A tryptophan in a loop of the target lies beside a patch of leucines and isoleucines, the most distinctive landmark of this site. The target is a metazoan mitochondrial protein, alpha-ketoglutarate-dependent dioxygenase alkB homolog 7 (isoform X3), and the binder is a 93-residue minibinder.

Target sequence: MNSLIGMMSAIHGYRETERAKWNEENTKIINKVRVKAFPPGKPQLKFVHVLDLAAEGKIKPHVDSIRFCGDIIAGLSLLSDSVMRLTMVNHEEECKHDFFLPRRSLYIMSGIARQKYNHEVLGPEESIFEGKPVPRARRISIICRCEAESECD

Starting binder: NDDDDVLQPLTFGDGTPSFEVINMSDVEFEYPEGEFEYADTGDPDDDDLEVSEEEEEEIIAEVAAELGIENLLELPLTPRFRRAFRKRLRRRR

The predicted pose of the binder on its target:
Amino acid sequence: MNSLIGMMSAIHGYRETERAKWNEENTKIINKVRVKAFPPGKPQLKFVHVLDLAAEGKIKPHVDSIRFCGDIIAGLSLLSDSVMRLTMVNHEEECKHDFFLPRRSLYIMSGIARQKYNHEVLGPEESIFEGKPVPRARRISIICRCEAESECD
Amino acid sequence: NDDDDVLQPLTFGDGTPSFEVINMSDVEFEYPEGEFEYADTGDPDDDDLEVSEEEEEEIIAEVAAELGIENLLELPLTPRFRRAFRKRLRRRR
Repeated sequence: MNSLIGMMSAIHGYRETERAKWNEENTKIINKVRVKAFPPGKPQLKFVHVLDLAAEGKIKPHVDSIRFCGDIIAGLSLLSDSVMRLTMVNHEEECKHDFFLPRRSLYIMSGIARQKYNHEVLGPEESIFEGKPVPRARRISIICRCEAESECD
Repeated sequence: NDDDDVLQPLTFGDGTPSFEVINMSDVEFEYPEGEFEYADTGDPDDDDLEVSEEEEEEIIAEVAAELGIENLLELPLTPRFRRAFRKRLRRRR
């Protein structure tokens, strides 16, 4: 693992908040996301993470904490088209997958992609999908997570 | 069924999708504009700080204990963890 200082600068040009209570219209949208992403009965984190990424901002490769976040992550990607890149941990040069995220799309990350891959959102200078530019603007993502599994050891 | 509007699945072995992109074209979310906080408050003067692996592990263990984190193999990248780590590193300098 690289130094913690390097890890601590994974996200640039952003603001964030977390909320559990929303107005009626946002609650309907968040519930739609949760129904699509999580099996019935799966315990979900009540707080929803909102990430406000500036047009020039990017998210560097990282894996969300398995201790504090379960095996399914769902993100509603708004305002901007963007490119999400998944790179296999410890094999980043050899194993790379790019995904186009249109504005108003939902990504759902689970299983091996959640556990063995870093994920990142490309900044404007790198934002290319299948050889074509994907212009960046302000991007807001609404991130719903499930509870981490208890250790019963 | 998850087949609707699936654009670019990533699957492994058994064909179960591990990453999917789904169209949500009719959502109109109201953004919490007044509640955003900047998470990265890094001081440019800290850019060149050197931390040995031993010192880094010591600080990680101290922050994990402070925040009640028991498993050190996968540490969270939360603003609170990052702030606590940076504060302890600065005190050692």

That tryptophan, target W22, meets the binder's F29 and P32. The binder also lays a strand along target residues 106 to 110 and rests helices against target L4, I5 and M8. Every structure here, and every gain, loss or tie, is computed rather than measured. Each candidate is compared with the working design, the best so far.

## Candidate 1: Q8M/Y38W/R82L

Binder Q8 touches target F99, Y38 lies against target R15, and R82 against target M8. What is the expected outcome of Q8M/Y38W/R82L?

Prediction: likely comparable, so the working design stays. The methionine moves to target I112, the tryptophan adds Y14, and the leucine keeps M8. Binder F12 trades target I112 and Y117 for S110 and G111, so the contacts seem mostly to be reshuffled.

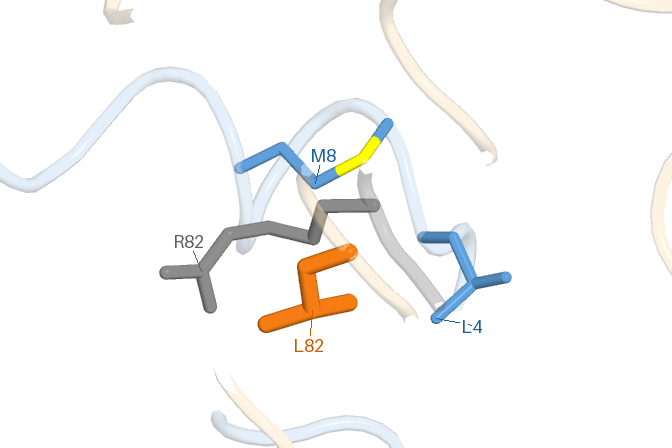
R82L near target L4 and M8, with the old side chain gray, the new one orange and target residues blue. In every panel, a dashed line is a polar contact in that particular model; some don't hold up in repeat predictions, and the text doesn't count them.

## Candidate 2: E74T

Binder E74, in a loop, has no lasting partner on the target. Does E74T make the modelled binder stick better?

Prediction: no, binding stays roughly where it was. Threonine finds no partner either, which probably explains the tie. It is not kept.

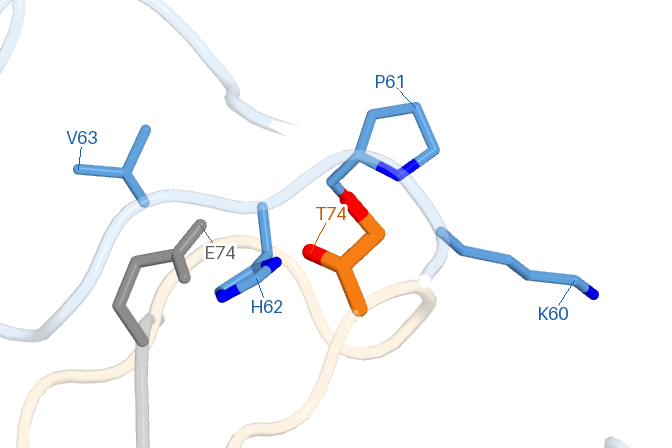
E74T with target K60, P61, H62 and V63.

## Candidate 3: L10H/E56Y/L75D

Binder L10 touches target H97 and F99. E56 meets target S3 and L4, hydrogen-bonding to the L4 backbone, while L75 makes no consistent contact. Would L10H/E56Y/L75D be a predicted gain or loss?

Prediction: neither, and it is set aside. Histidine keeps only target F99, tyrosine touches L4 without the hydrogen bond, and aspartate stays free. Binder F12 picks up target H97 and A113, perhaps offsetting the losses.

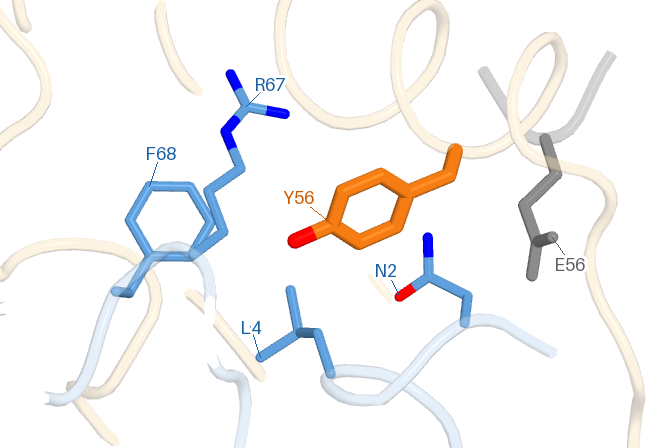
E56Y with target N2, L4, R67 and F68.

## Candidate 4: L10F/P32A/L49F/R82Q

Binder P32 rests on target T17 and W22, and L49 grazes target I5. L10 and R82 sit as before. Is a colleague right to expect poorer binding from L10F/P32A/L49F/R82Q?

Prediction: yes, it is weaker, and it is dropped. F10 keeps the leucine's partners, F49 grazes target S9, and Q82 even adds hydrogen bonds to target Y14 and E16. A32, however, leaves target T17 and W22. Losing proline's rigid ring there is a plausible cause, though no replacement is isolated.

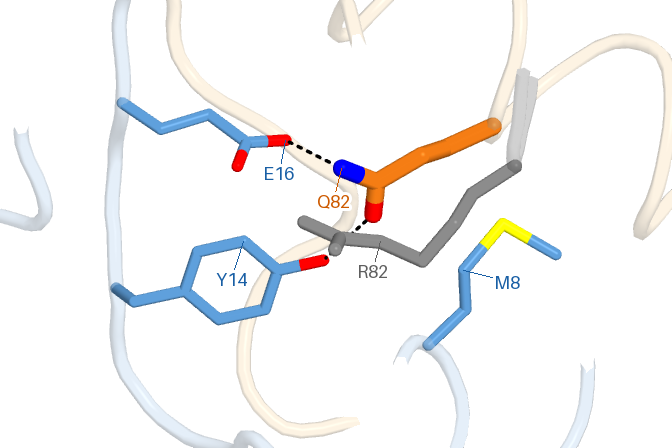
R82Q with target M8, Y14 and E16.

## Candidate 5: F12W/P17Q/F19L/F29S

Binder F12 touches target I112 and Y117, and P17 brushes target S110. F19 nestles among target M84, L86, F99, Y107 and M109, and F29 among W22, N26, I29, I30, L78 and I142. Does F12W/P17Q/F19L/F29S do anything to predicted binding?

Prediction: yes, it weakens it, and the working design stands. The binder cannot be placed reliably, so its new contacts are unknown. Shrinking F19 and F29 probably underfills two hydrophobic pockets, but the other replacements may contribute.

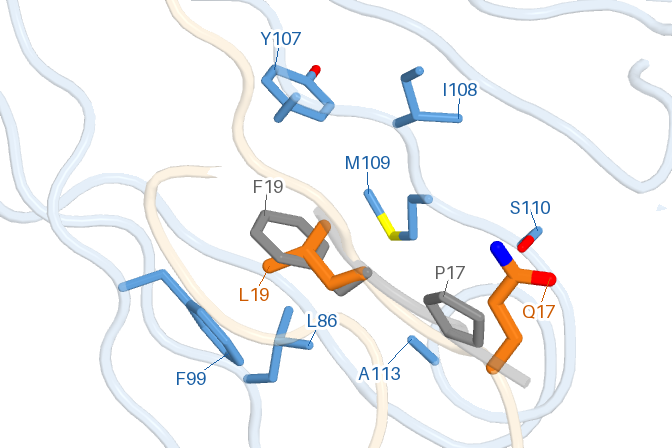
F19L and P17Q with target L86, F99, Y107, I108, M109, S110 and A113.

## Candidate 6: I22L/F36L/I60M

Binder I22 pairs its backbone with target L106. F36 covers target R15, E16, T17, V50 and D52, and I60 touches target L4. Does I22L/F36L/I60M outperform the working design in the model?

Prediction: no, they perform alike, and nothing is carried forward. L22 keeps the pairing and also rests against target L106, while M60 adds target F68. L36 retains all the phenylalanine's partners, suggesting that an aromatic ring is dispensable there.

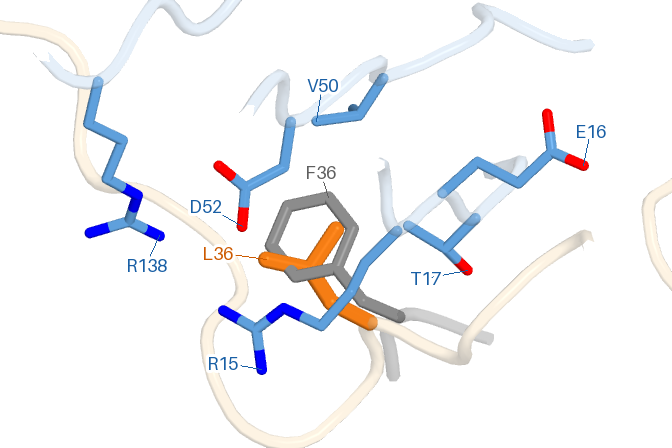
F36L with target R15, E16, T17, V50, D52 and R138.

## Candidate 7: E30F/L77I/R82W

Binder E30 hydrogen-bonds to target N23 and, through its backbone, N26. L77 touches target M7, and R82 target M8. How is E30F/L77I/R82W expected to fare?

Prediction: likely comparable, so it is not adopted. F30 exchanges the bond to target N23 for contact with E25 but keeps the backbone bond. I77 leaves target M7 and only skims E18 and F68. W82 still meets target M8, so its bulk apparently buys little.

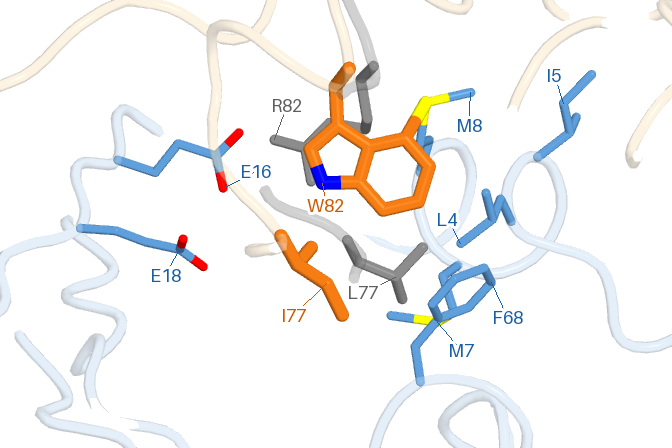
R82W and L77I with target L4, I5, M7, M8, E16, E18 and F68.

## Candidate 8: F12L/L77I/F85Q

Binder F85 lies across target L4, I5 and M8, while F12 and L77 have their original partners. Does F12L/L77I/F85Q give a tighter modelled grip?

Prediction: no, binding is about level, and the working design remains. L12 keeps target I112 and Y117 and adds A113, I77 again loses M7, and Q85 lets go of the target. New salt bridges, from binder E56 to target R67 and binder R80 to target E18, may compensate.

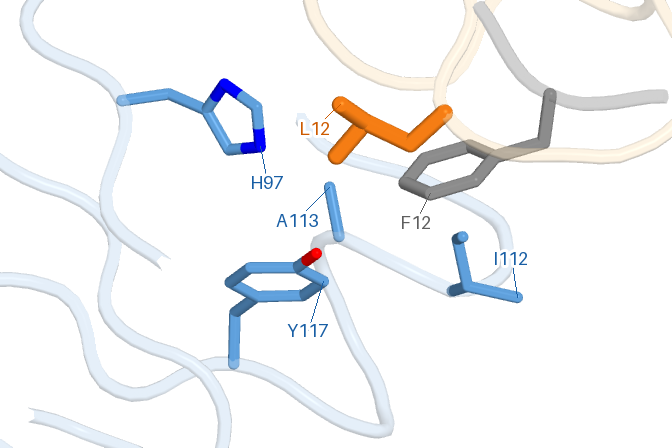
F12L with target H97, I112, A113 and Y117.

## Candidate 9: Y31F

Binder Y31 leans on target L78, L79 and I140. Would Y31F, which removes its hydroxyl, be a computed gain or loss?

Prediction: neither, so tyrosine stays. Phenylalanine reaches the same residues, implying that the ring does the work on this greasy surface.

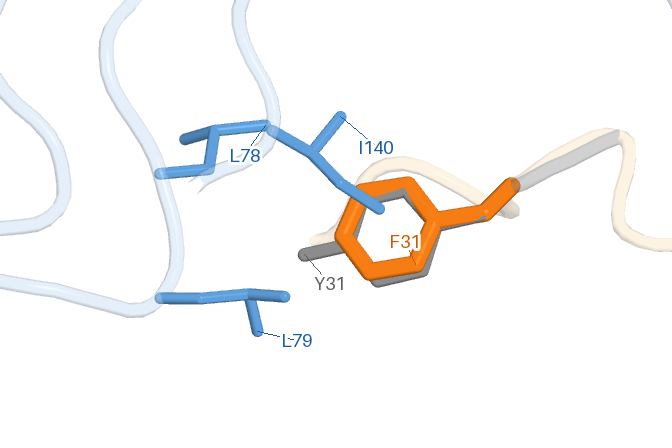
Y31F with target L78, L79 and I140.

## Candidate 10: P76A

Binder P76, in the loop before the last helix, touches target F68. Is the colleague right to expect P76A to bind more poorly?

Prediction: no, it binds more strongly and becomes the working design. Alanine still touches target F68, so that contact does not explain the gain. Removing proline may let the loop settle differently: binder E74 now reaches target K46, and farther away binder L49 meets target I5.

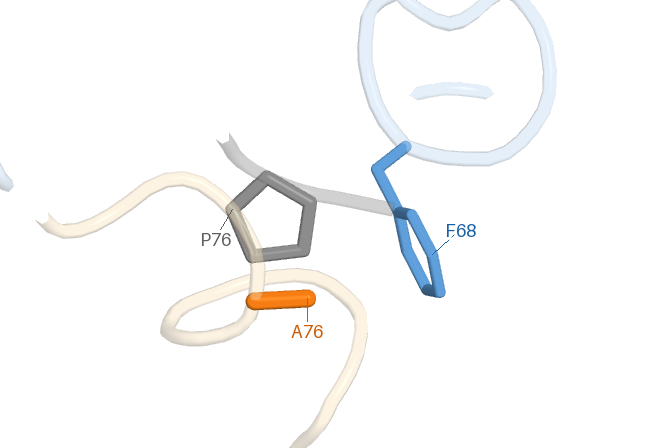
P76A beside target F68.

## Candidate 11: E57D/L73K/P79V

In the new working design, binder E57 forms a salt bridge with target R67, L73 skims target L45, R67 and F68, and P79 rests on target E16, T17 and E18. Does E57D/L73K/P79V change predicted binding?

Prediction: yes, it strengthens it, and all three replacements are kept. D57 preserves the bridge, and K73 lightly touches target E147, among others. V79 keeps the proline's partners and adds a backbone hydrogen bond to target E18. Proline lacks the amide hydrogen to donate such a bond, which makes this a plausible, though unisolated, reason.

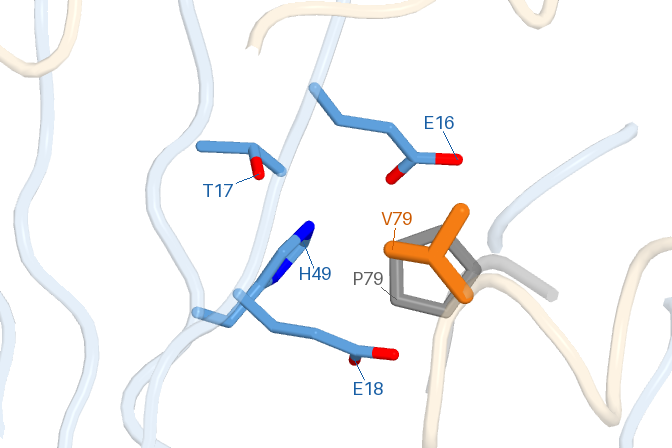
P79V with target E16, T17, E18 and H49.

## Candidate 12: I60L/E74L/L75Y/F85Y

Binder I60 now touches target L4 and F68, L75 target F47, and F85 target L4. E74 meets target L45 and K46 and bonds to the backbone of K46 and F47, but sits near the like-charged target E147. Is I60L/E74L/L75Y/F85Y expected to outperform the working design?

Prediction: yes, it outperforms and takes its place. L60 keeps only target F68, Y75 stays on F47, and Y85 spans L4, I5 and M8. L74 gives up the hydrogen bonds and lies against target E147. Relief of charge repulsion and fuller coverage of the target helix may both help.

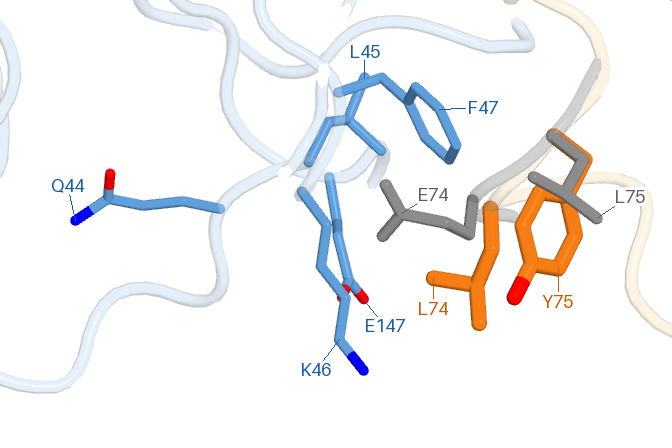
E74L and L75Y with target Q44, L45, K46, F47 and E147.

## Candidate 13: V27L

Binder V27 touches target I29 and L76. What outcome is expected for V27L?

Prediction: likely comparable, so valine stays. Leucine reaches the same partners, while nearby binder S25 loses a backbone bond to target R104. The extra carbon seems to find nothing more to fill.

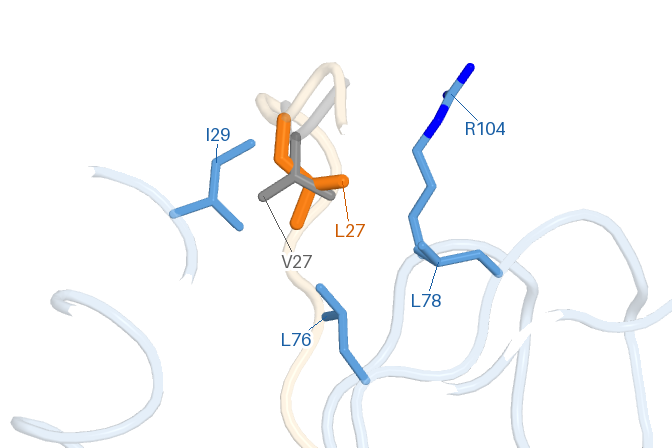
V27L with target I29, L76, L78 and R104.

## Candidate 14: E30P/E35D/V79A

Binder E30 bonds to target N23 and N26. E35 has a backbone bond to target T17 and a salt bridge with R19, and V79 covers target E16 to E18. Does E30P/E35D/V79A improve modelled binding?

Prediction: no, it makes binding far worse and is rejected. D35 keeps its links, while A79 keeps its backbone bond but rests only on target E16. P30 loses both hydrogen bonds, and neighboring binder D26, V27 and Y31 shed contacts. Since candidate 7 tolerates phenylalanine here with the backbone bond intact, proline's effect on the backbone is a likely culprit, though the smaller A79 may share the blame.

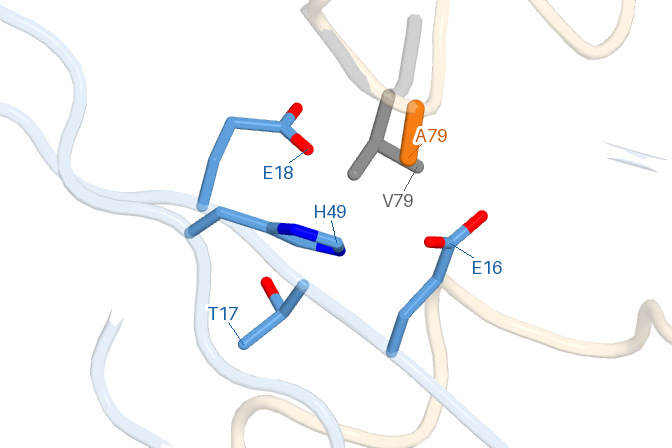
V79A with target E16, T17, E18 and H49.

## Candidate 15: E20L/Y31F/F36V/Y75S

Binder E20 pairs its backbone with target I108. Y31 leans on target L78, L79 and I140, F36 covers target R15 to T17, V50 and D52, and Y75 touches target F47. Would E20L/Y31F/F36V/Y75S be a predicted gain or loss?

Prediction: a large loss, and it is discarded. L20 keeps the pairing, but V36 holds only target R15 and E16, and S75 loses F47. F31 slides from the target's leucines toward V50 and D52, which F36 has vacated. Y31F alone is neutral in candidate 9, so the smaller side chains at 36 and 75 are likelier causes.

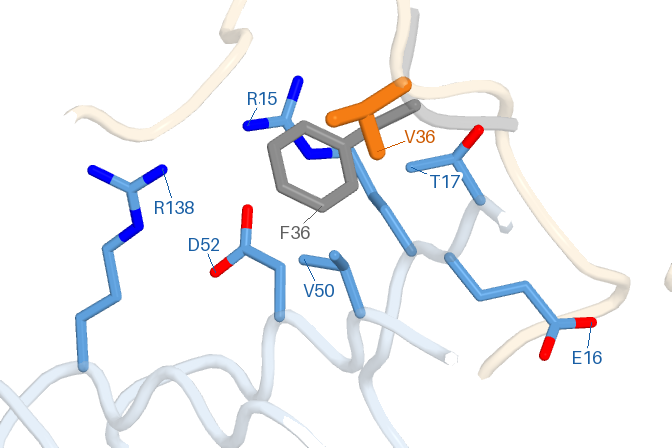
F36V with target R15, E16, T17, V50, D52 and R138.

## The resulting design

The best design is candidate 12, carrying E57D/I60L/L73K/E74L/L75Y/P76A/P79V/F85Y. It is predicted to bind far better than the starting binder, with a confidently modelled interface.

Final binder: NDDDDVLQPLTFGDGTPSFEVINMSDVEFEYPEGEFEYADTGDPDDDDLEVSEEEEDEILAEVAAELGIENLKLYALTVRFRRAYRKRLRRRR

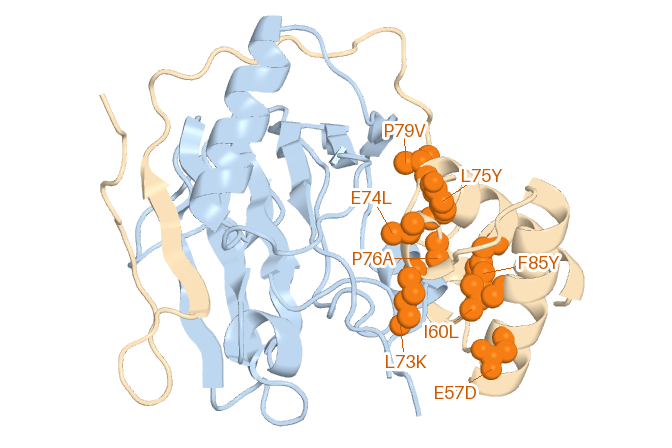
The final complex, with the target pale blue, the binder pale orange and side chains that differ from the start as orange spheres.

## What this target wants

The predictions favor keeping the binder's strand, residues 18 to 22, paired with target residues 106 to 110, with large hydrophobic side chains at binder 19 and 29 filling the pockets by target F99 and W22. They favor a ring at binder 31, proline at 32, and phenylalanine or leucine at 36.

The computed gains come from the binder's helices and the loop between them. That region does best with alanine at 76, an acid at 57 facing target R67, an uncharged residue at 74 beside target E147, and tyrosines at 75 and 85 against target F47 and the L4 to M8 helix. Valine at 79 offers both a backbone bond to target E18 and some bulk.

The predictions discourage proline at binder 30 and small side chains at 29, 32, 36, 75 and 79. Apart from P76A, these preferences and warnings rest largely on grouped replacements, so each remains an inference.